Changes to a nanobody against a C4-type zinc ribbon domain-containing protein

Target, a C4-type zinc ribbon domain-containing protein from Prosthecobacter sp.: MKQIANLIEDLGQLNELDTTKRRLEAKSSEFKRLTLEATGVRERLPTAILHHYDLRISRGKRGAAKMSNGTCGGCHLSLPSGQLSELRRDDESLQVCGNCSIFLLPEDPKPQEAPPPAAAEPATKPPRKRKVKAVT

Starting nanobody, numbered sequentially along the chain: QVQLQESGGGLVQAGGSLRLSCAASGSFVVLLAMGWYRQAPGKEREFVAGIDIDGDTKYADSVKGRFTISRDNDTVYLQMNSLKPEDTAVYYCAASLDFVSDRAEDMRYWGQGTQVTVSS

In silico complex, binder last:
Amino acid sequence: MKQIANLIEDLGQLNELDTTKRRLEAKSSEFKRLTLEATGVRERLPTAILHHYDLRISRGKRGAAKMSNGTCGGCHLSLPSGQLSELRRDDESLQVCGNCSIFLLPEDPKPQEAPPPAAAEPATKPPRKRKVKAVT
Amino acid sequence: QVQLQESGGGLVQAGGSLRLSCAASGSFVVLLAMGWYRQAPGKEREFVAGIDIDGDTKYADSVKGRFTISRDNDTVYLQMNSLKPEDTAVYYCAASLDFVSDRAEDMRYWGQGTQVTVSS
């Protein structure tokens, strides 16, 4: 079992919980429930990882962020090209952004499209039904 | 790419001490474990000591009590006290993207090695 994959998954879960909690009142039952869940996730993470994550949050920043199209979701700068190349070769590593030091989370898998590259289907959609046909 | 550079090897008399250092560079990868292995002529590479990102350590029985591993971020140190001729080997720094292991095949990155020679 790859411990790094579990670590990355747990860090992503913690990030999602903390992001959701930012939109909730601290006294709400949802906030309390998510806080308990986050506590359980934190128990599975190395203390050194949590220290770096929490230090960034204490400075008003996010502790982790997803990448999107070679761009850091935390600082919104393009990743250094060498770092991006390394990430593409080795998706089983945890890295920090070369620009802002936020923990980088992998991009979510893209949702399965119902039709396979249906955007390449006939570029023209048939005209909608005429009024004449729609009388019934 | 992660690059590991050892230093601190050399010649020392039995009973003496040496301190090895290994610095990681060249990547933003989080190294969950770092450690030391050694290989004497004609022998298989063997685990010496390992340390994870939280400071938890593991030692080979042959060095326990004499060697101390420590870590400062991506630099790892091996303090070697009460050295014996049997400690003579090339010492390799290694790093892993997983937690500490005493198995060489679990290590992802390797240094070039530094010679330690203990004379009687």
């Amino acid at each position: 079992m790859k411990q790094i994959a579990n670590l990355i998954e747990d860090l992503g879960q913690l990030n999602e919980l903390d992001t959701t909690k930012r939109r909730l009142e601290a006294k709400s039952s949802e906030f309390k429930r998510l806080t308990l869940e986050a506590t359980g996730v934190r128990e599975r993470l190395p203390t050194a990882i949590l220290h770096h994550y929490d230090l960034r949050i204490s400075r008003g920043k996010r502790g982790a962020a997803k990448m999107s199209n070679g761009t850091c979701g935390g600082c919104h700068l393009s990743l250094p090209s060498g770092q991006l190349s390394e990430l593409r070769r080795d998706d089983e590593s945890l890295q920090v952004c070369g620009n802002c030091s936020i923990f980088l989370l992998p991009e979510d898998p893209k949702p399965q499209e119902a039709p396979p590259p249906a955007a390449a289907e006939p570029a023209t959609k048939p005209p909608r039904k005429r009024k004449v046909k729609a009388v019934t | 790419q992660v690059q590991l550079q050892e230093s601190g090897g050399g010649l020392v008399q039995a009973g003496g001490s040496l301190r090895l250092s290994c610095a990681a560079s060249g990547s933003f990868v989080v190294l969950l474990a770092m450690g030391w292995y050694r290989q004497a002529p004609g022998k298989e590479r063997e685990f010496v000591a390992g340390i994870d990102i939280d400071g938890d350590t593991k030692y080979a029985d042959s060095v326990k009590g004499r060697f101390t591993i420590s870590r400062d971020n991506d630099t790892v140190y091996l303090q070697m006290n009460s050295l014996k001729p049997e400690d003579t080997a090339v010492y390799y720094c290694a790093a892993s993207l997983d937690f500490v292991s005493d198995r060489a095949e679990d290590m992802r990155y390797w240094g070039q090695g530094t010679q330690v020679t203990v004379s009687s």

All structures and effects on binding below came from prediction rather than measurement, and are at best plausible estimates.

Variant 1. F28H changed a CDR1 residue that lay against the target's Gln83, Val96 and Gly98 and formed a main-chain hydrogen bond with Val96. The variant was predicted to bind worse, and the starting design remained the template. His28 kept all of these contacts, so they did not explain the loss. A smaller, more polar ring may simply have covered this surface less well.

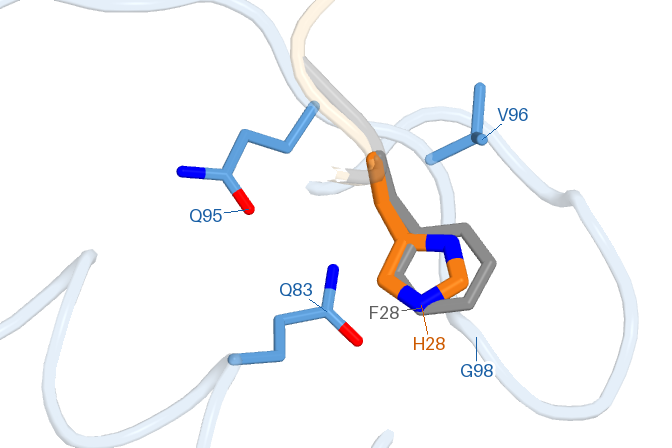
F28H beside target Gln83, Gln95, Val96 and Gly98, with the old side chain in gray, the new one in orange and target residues in blue. These views use one predicted model apiece and draw its polar contacts as dashes; the text goes by what most predictions agree on, which may be fewer bonds.

Variant 2. S27N replaced the CDR1 serine that hydrogen-bonded to target Glu86. Predicted affinity fell sharply. Asn27 found no stable partner, the nanobody shifted, and its Asp98 in CDR3 lost hold of target Ile4. The bulkier amide may not have fitted where the small hydroxyl had.

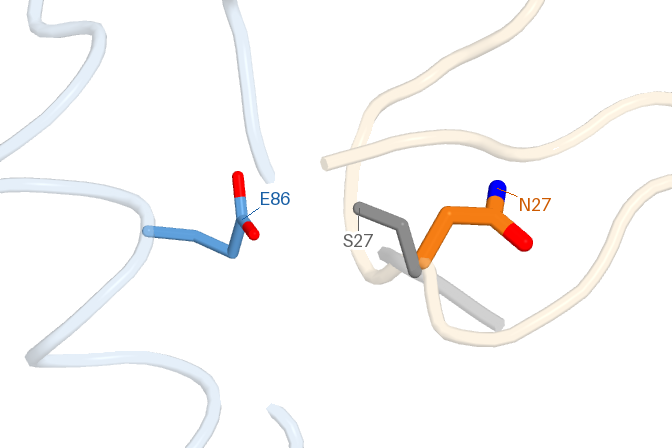
S27N near target Glu86.

Variant 3. I53L altered a CDR2 residue resting on target Pro46 and Ala48. It underperformed badly in silico. Leu53 touched Ala48 and Ile49 but no longer Pro46. The binder's Asp54 also lost its contact with Thr47 and its bond to the Ala48 backbone, while Phe99 left Gln3. Leucine and isoleucine are equally large and similarly hydrophobic, so the position of the branch probably mattered.

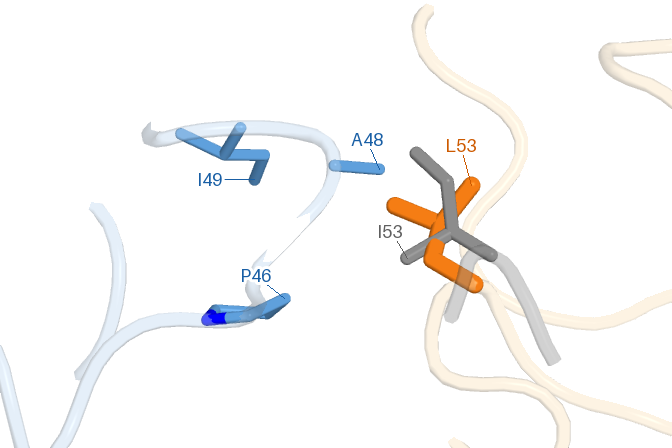
I53L with target Pro46, Ala48 and Ile49.

Variant 4. D54L removed a CDR2 aspartate that touched target Pro46 and Thr47 and hydrogen-bonded to the backbone of Thr47 and Ala48. The result was a large predicted loss. Leu54 retained only Pro46, and the binder's Phe28, Leu32 and Asp98 lost interactions as well. A carboxylate suits the exposed backbone NH groups at the start of a helix, and leucine could offer them nothing.

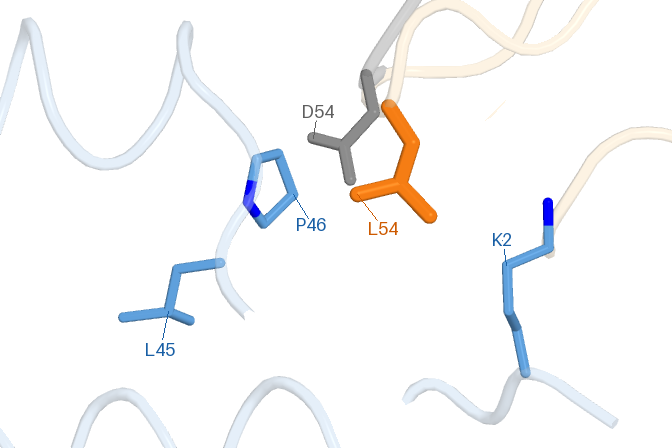
D54L near target Lys2, Leu45 and Pro46, with the old binder superimposed on the new pose.

Variant 5. K58N changed a CDR2 lysine that had no consistent contact with the target. This variant was predicted to bind better and became the template. Asn58 stayed clear of the target too, but other contacts rearranged. The binder's Arg108 gained a salt bridge with Asp91 while nearing the like-charged Arg89, and its Tyr109 hydrogen-bonded to Glu86. Ser27 let go of Glu86, and Asp54 of Thr47. Any benefit was presumably indirect, perhaps through the shape or charge of CDR2.

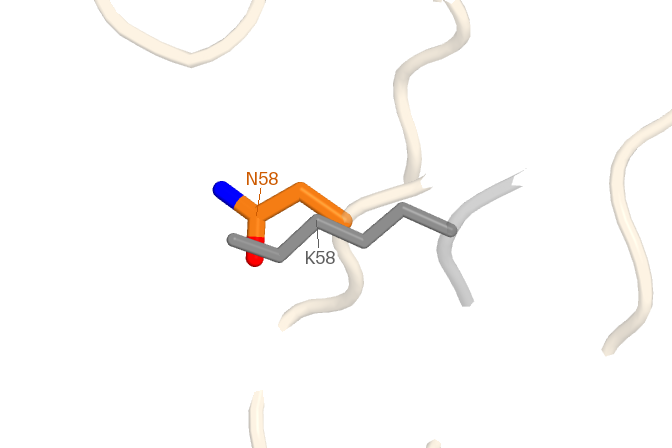
K58N, with no target residue close enough to be drawn.

Variant 6. F99D, made on the K58N template, replaced a CDR3 ring that lay against target Lys2, Gln3, Leu7 and Pro46. Predicted affinity dropped steeply. The pose changed, and Asp99 instead met Lys129, Arg130 and Lys131 in the target's basic tail, hydrogen-bonding to the backbone of the last two. The binder's Asp98 no longer sat against Ile4. A short, charged side chain was probably a poor match for the partly hydrophobic site that the ring had occupied.

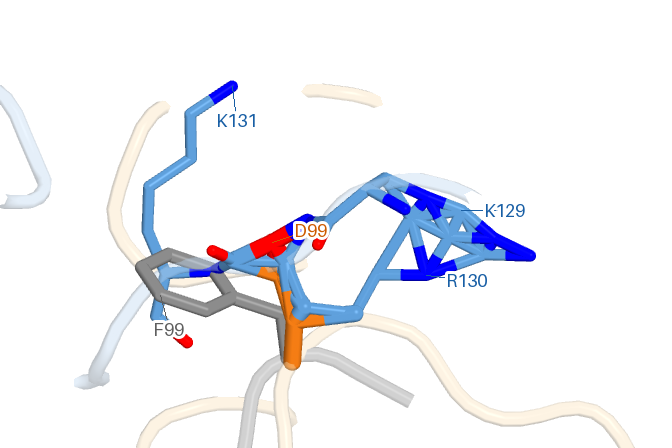
F99D with target Lys129, Arg130 and Lys131, the old binder overlaid on the new pose.

Variant 7. D54L was tried again, now on a template in which Asp54 formed a salt bridge with target Lys2 and touched Pro46. It was predicted to bind worse. Leu54 touched both residues but could not pair with the lysine's charge. In CDR3, Asp98 lost Ile4 and Phe99 lost Pro46. The aspartate's polar partner differed between the two templates, but in each case leucine seemed unable to replace the carboxylate.

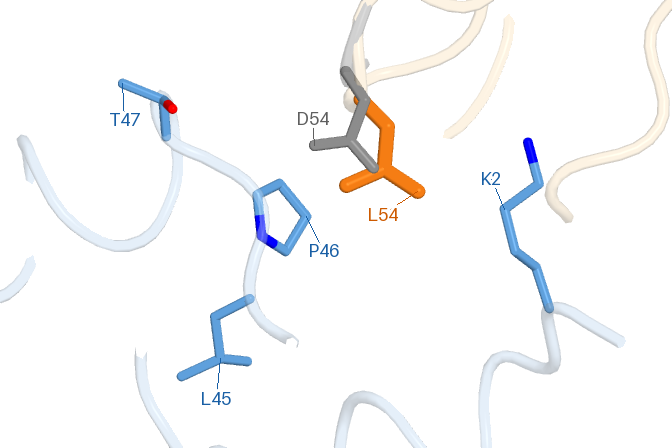
D54L among target Lys2, Leu45, Pro46 and Thr47.

Variant 8. L97P changed a CDR3 leucine that rested on target Ser93. It outperformed the template in silico and was carried forward alongside K58N. Pro97 still touched Ser93, but the nanobody settled differently. Its Ser27 regained the bond to Glu86 and its Asp54 returned to Thr47, while Leu32 left Ile4 and Arg108 moved away from Arg89 and Asp91. Proline restricts the backbone and may have held CDR3 in a favorable shape.

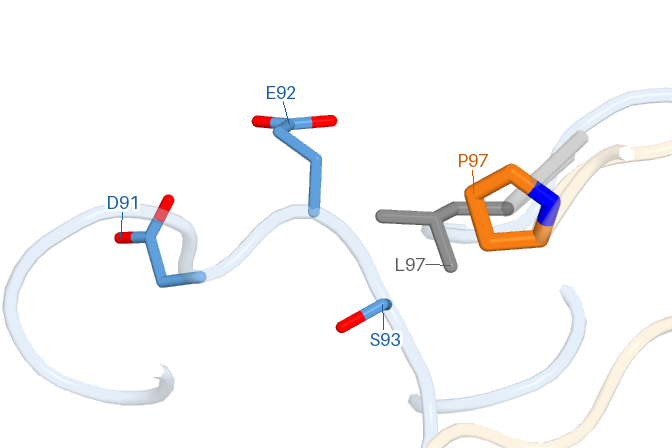
L97P next to target Asp91, Glu92 and Ser93.

Variant 9. P97E + Y109F changed two CDR3 residues, the proline on target Ser93 and a tyrosine that only grazed Asp90. Together they gave a predicted loss. Glu97 kept Ser93 but brought its negative charge close to target Asp91, and Phe109 made no lasting contact. The pose shifted, and the binder's Ser27 and Asp54 lost their bonds to Glu86 and Thr47. Charge repulsion, a looser loop or the missing hydroxyl could each have contributed.

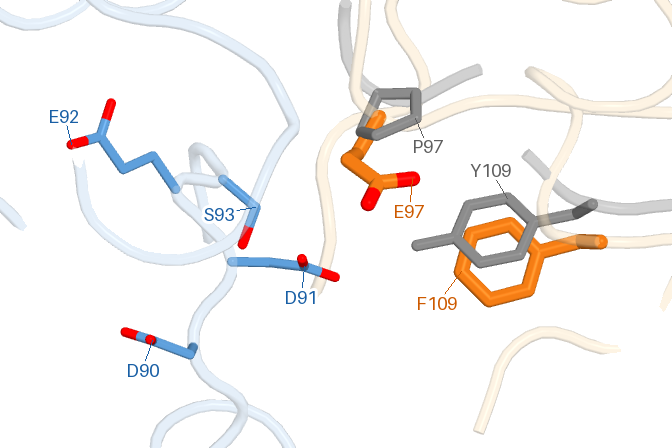
P97E + Y109F near target Asp90, Asp91, Glu92 and Ser93.

Variant 10. V29I enlarged a CDR1 residue that lay against Gln95 on a target strand. Predicted affinity was essentially unchanged, and the template kept valine. Ile29 held Gln95 and also reached Ser93. Both side chains are beta-branched and suit an extended backbone, so there was apparently room for the added carbon but little to gain from it.

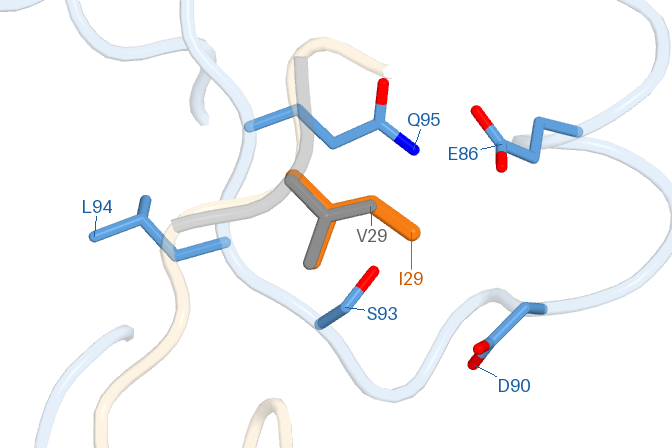
V29I with target Glu86, Asp90, Ser93, Leu94 and Gln95.

Variant 11. F28R + I53T replaced both the CDR1 ring on target Gln83, Val96 and Gly98 and the CDR2 isoleucine on Pro46 and Ala48. The pair was predicted to bind far worse. Arg28 kept Gln83, Gly98 and the main-chain bond but no longer packed against Val96, while Thr53 merely brushed Pro46, Thr47 and Ala48. In the shifted pose, the binder's Asp52 and Asp54 gained salt bridges to Lys2. Reduced hydrophobic packing was a likely cause of the loss, though neither change could be singled out.

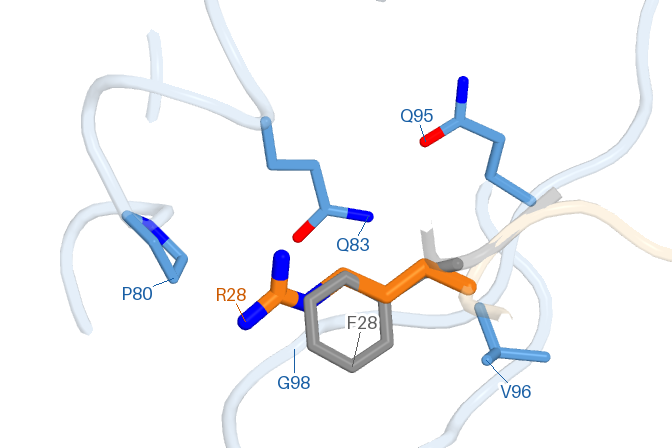
F28R with target Pro80, Gln83, Gln95, Val96 and Gly98.

Variant 12. D54L + F99L removed the aspartate bonded to the backbone of target Thr47 and Ala48, together with the ring on Lys2, Gln3, Leu7 and Pro46. A large predicted loss followed. Leu54 touched only Pro46, and Leu99 made just glancing contact with Gln3. Since D54L alone had underperformed on earlier templates, it may have accounted for much of this, leaving the effect of Leu99 uncertain.

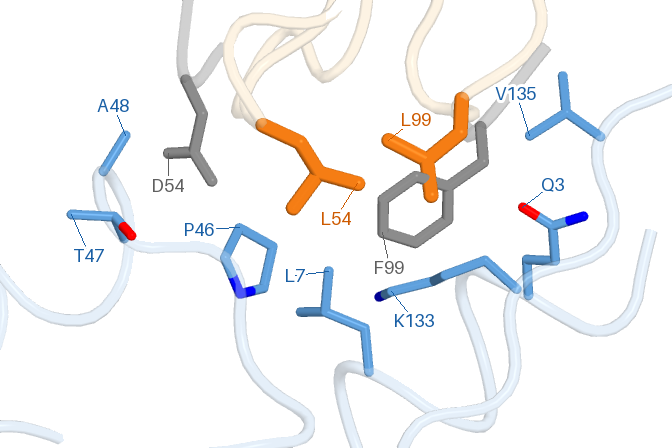
D54L + F99L with target residues including Gln3, Leu7, Pro46, Thr47 and Ala48.

Variant 13. S27D changed the CDR1 serine, which in this template was hydrogen-bonded to target Glu86. The variant fell far short of the template in silico. Asp27 scarcely reached Glu86, and the pose moved. Repulsion between the carboxylates was plausible, but neutral asparagine had also fared poorly, so a preference for serine's small size fitted both results better.

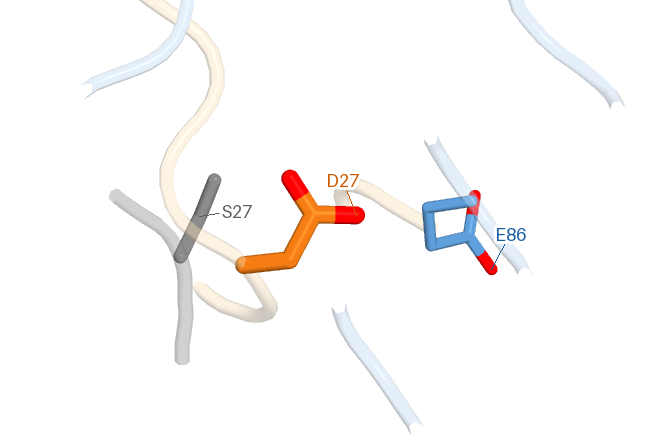
S27D near target Glu86.

Variant 14. D98N neutralized a CDR3 aspartate that touched target Gln3 and Ile4 and hydrogen-bonded to the Ile4 backbone. Predicted affinity fell. Asn98 remained on Ile4, with a bond between the main chains, and added a hydrogen bond to Glu92. The nanobody shifted, however, and Leu32 lost Leu7, Ile53 lost Ala48 and Asp54 lost its bond to Thr47. A negative charge probably suited the positive, N-terminal end of this target helix better than an amide did.

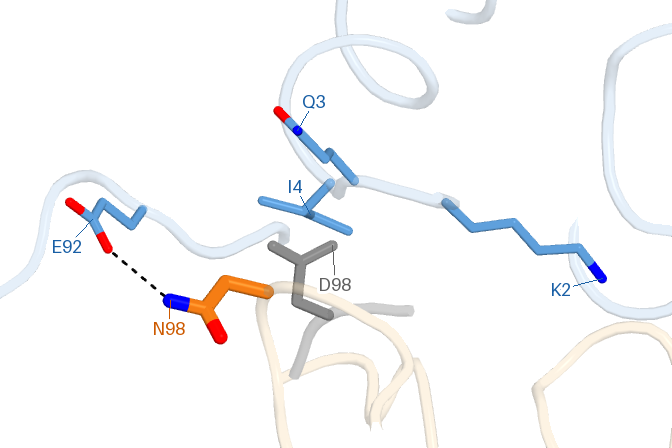
D98N with target Lys2, Gln3, Ile4 and Glu92.

Variant 15. I53H put an imidazole in place of the CDR2 isoleucine on target Pro46 and Ala48. It was predicted to bind much worse. The pose shifted, and His53, like Leu53 before it, lay against Ala48 and Ile49 without reaching Pro46. Every replacement tried here had weakened or lost the Pro46 contact, suggesting that the site needed isoleucine's particular shape.

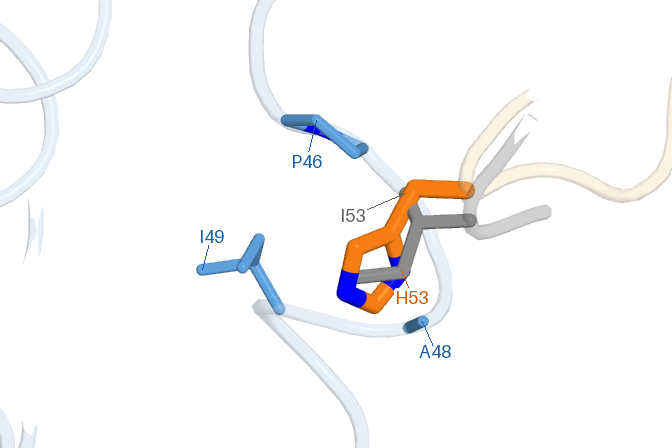
I53H with target Pro46, Ala48 and Ile49.

Variant 16. D54P again replaced the CDR2 aspartate that touched target Pro46 and Thr47 and bonded to the backbone of Thr47 and Ala48. Predicted affinity declined markedly. Pro54 kept only Pro46, and the binder's Phe28 picked up Pro80 but stopped packing against Val96. Proline may have strained the loop, yet the simpler inference, which also covered leucine, was that the carboxylate was missed.

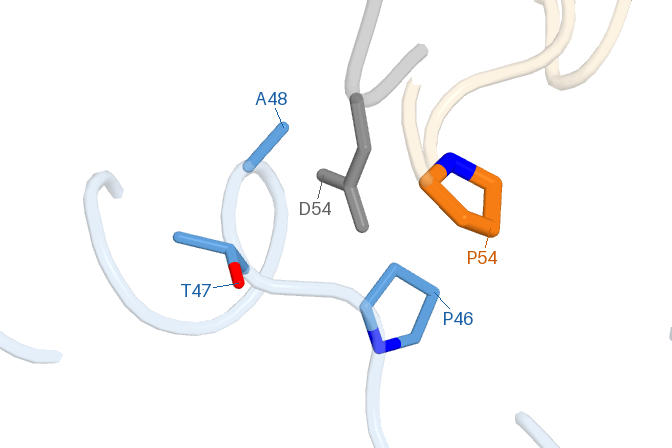
D54P with target Pro46, Thr47 and Ala48.

Variant 17. F99I exchanged the CDR3 ring on target Lys2, Gln3, Leu7 and Pro46 for a branched aliphatic side chain. It performed about as well as the template in silico and was not adopted. Ile99 touched only Gln3, and the binder's Arg108 came near the like-charged Lys2. The contacts did not explain why so little changed. A ring was apparently not essential here, even though aspartate had been poorly tolerated.

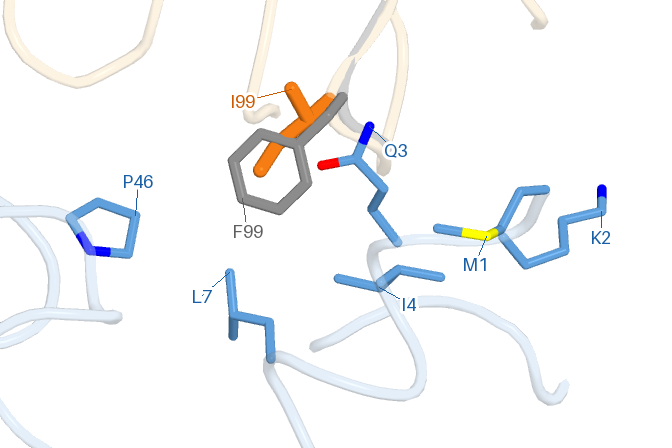
F99I with target Met1, Lys2, Gln3, Ile4, Leu7 and Pro46.

Variant 18. L32I + F99Y changed the CDR1 leucine on target Leu7 and the CDR3 ring on Lys2, Gln3, Leu7 and Pro46. The pair gave a predicted gain and became the template. Ile32 lay against Ile4, while Tyr99 kept Lys2, Gln3 and Leu7. As the pose adjusted, the binder's Asp52 and Asp54 formed salt bridges with Lys2 and its Ile53 added Ile49, although Ser27 released Glu86 and Asp54 released Thr47. The new side chains may have fitted the target's first helix better, but neither was tested alone.

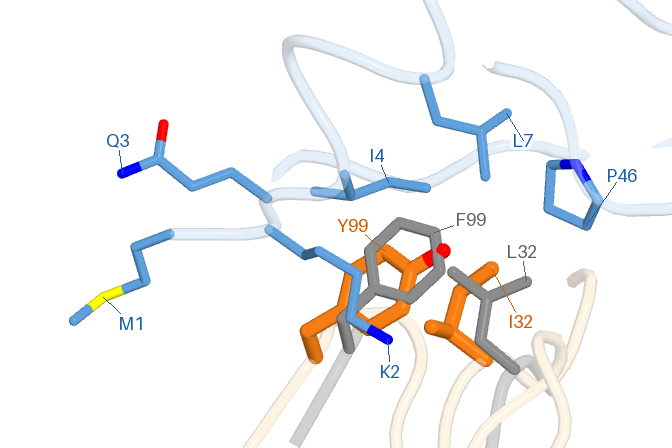
L32I + F99Y with target Met1, Lys2, Gln3, Ile4, Leu7 and Pro46.

The best design overall was variant 18, which carried L32I + K58N + L97P + F99Y. It was predicted to bind far better than the starting nanobody, and its interface was modelled with confidence.

Final sequence: QVQLQESGGGLVQAGGSLRLSCAASGSFVVLIAMGWYRQAPGKEREFVAGIDIDGDTNYADSVKGRFTISRDNDTVYLQMNSLKPEDTAVYYCAASPDYVSDRAEDMRYWGQGTQVTVSS

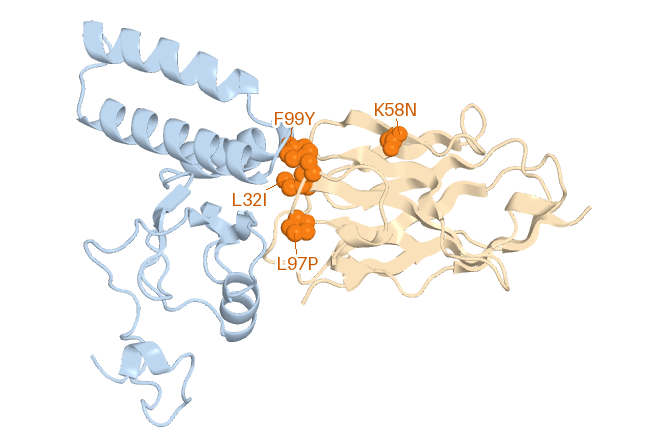
The final complex, with the target in pale blue, the binder in pale orange and the side chains that differ from the start as orange spheres.

Against this target, the predictions favored a CDR1 running along the strand from Leu94 to Val96, with main-chain bonds from the binder's Phe28 and Val30. Position 28 did best with phenylalanine over Gln83 and Gly98, and position 29 accepted valine or isoleucine. Position 27 favored a small serine, even though its bond to Glu86 was absent from the best design.

At the target's N-terminal helix, the predictions favored hydrophobic side chains at binder positions 32 and 99, best as the Ile32 and Tyr99 pair, with Asp98 bonded to the Ile4 backbone. In CDR2 they favored Ile53 on target Pro46, Ala48 and Ile49, flanked by Asp52, Asp54 and Asp56, which all paired with target Lys2 in the final model. The binder's Arg108 met the acidic Glu86 and Asp91, and its Tyr109 also bonded to Glu86. Asn58 and Pro97 appeared to help indirectly.

The changes to avoid, by these predictions, were asparagine or aspartate at binder position 27, histidine at 28, other shapes at 53, loss of the carboxylate at 54 or 98, and aspartate at 99.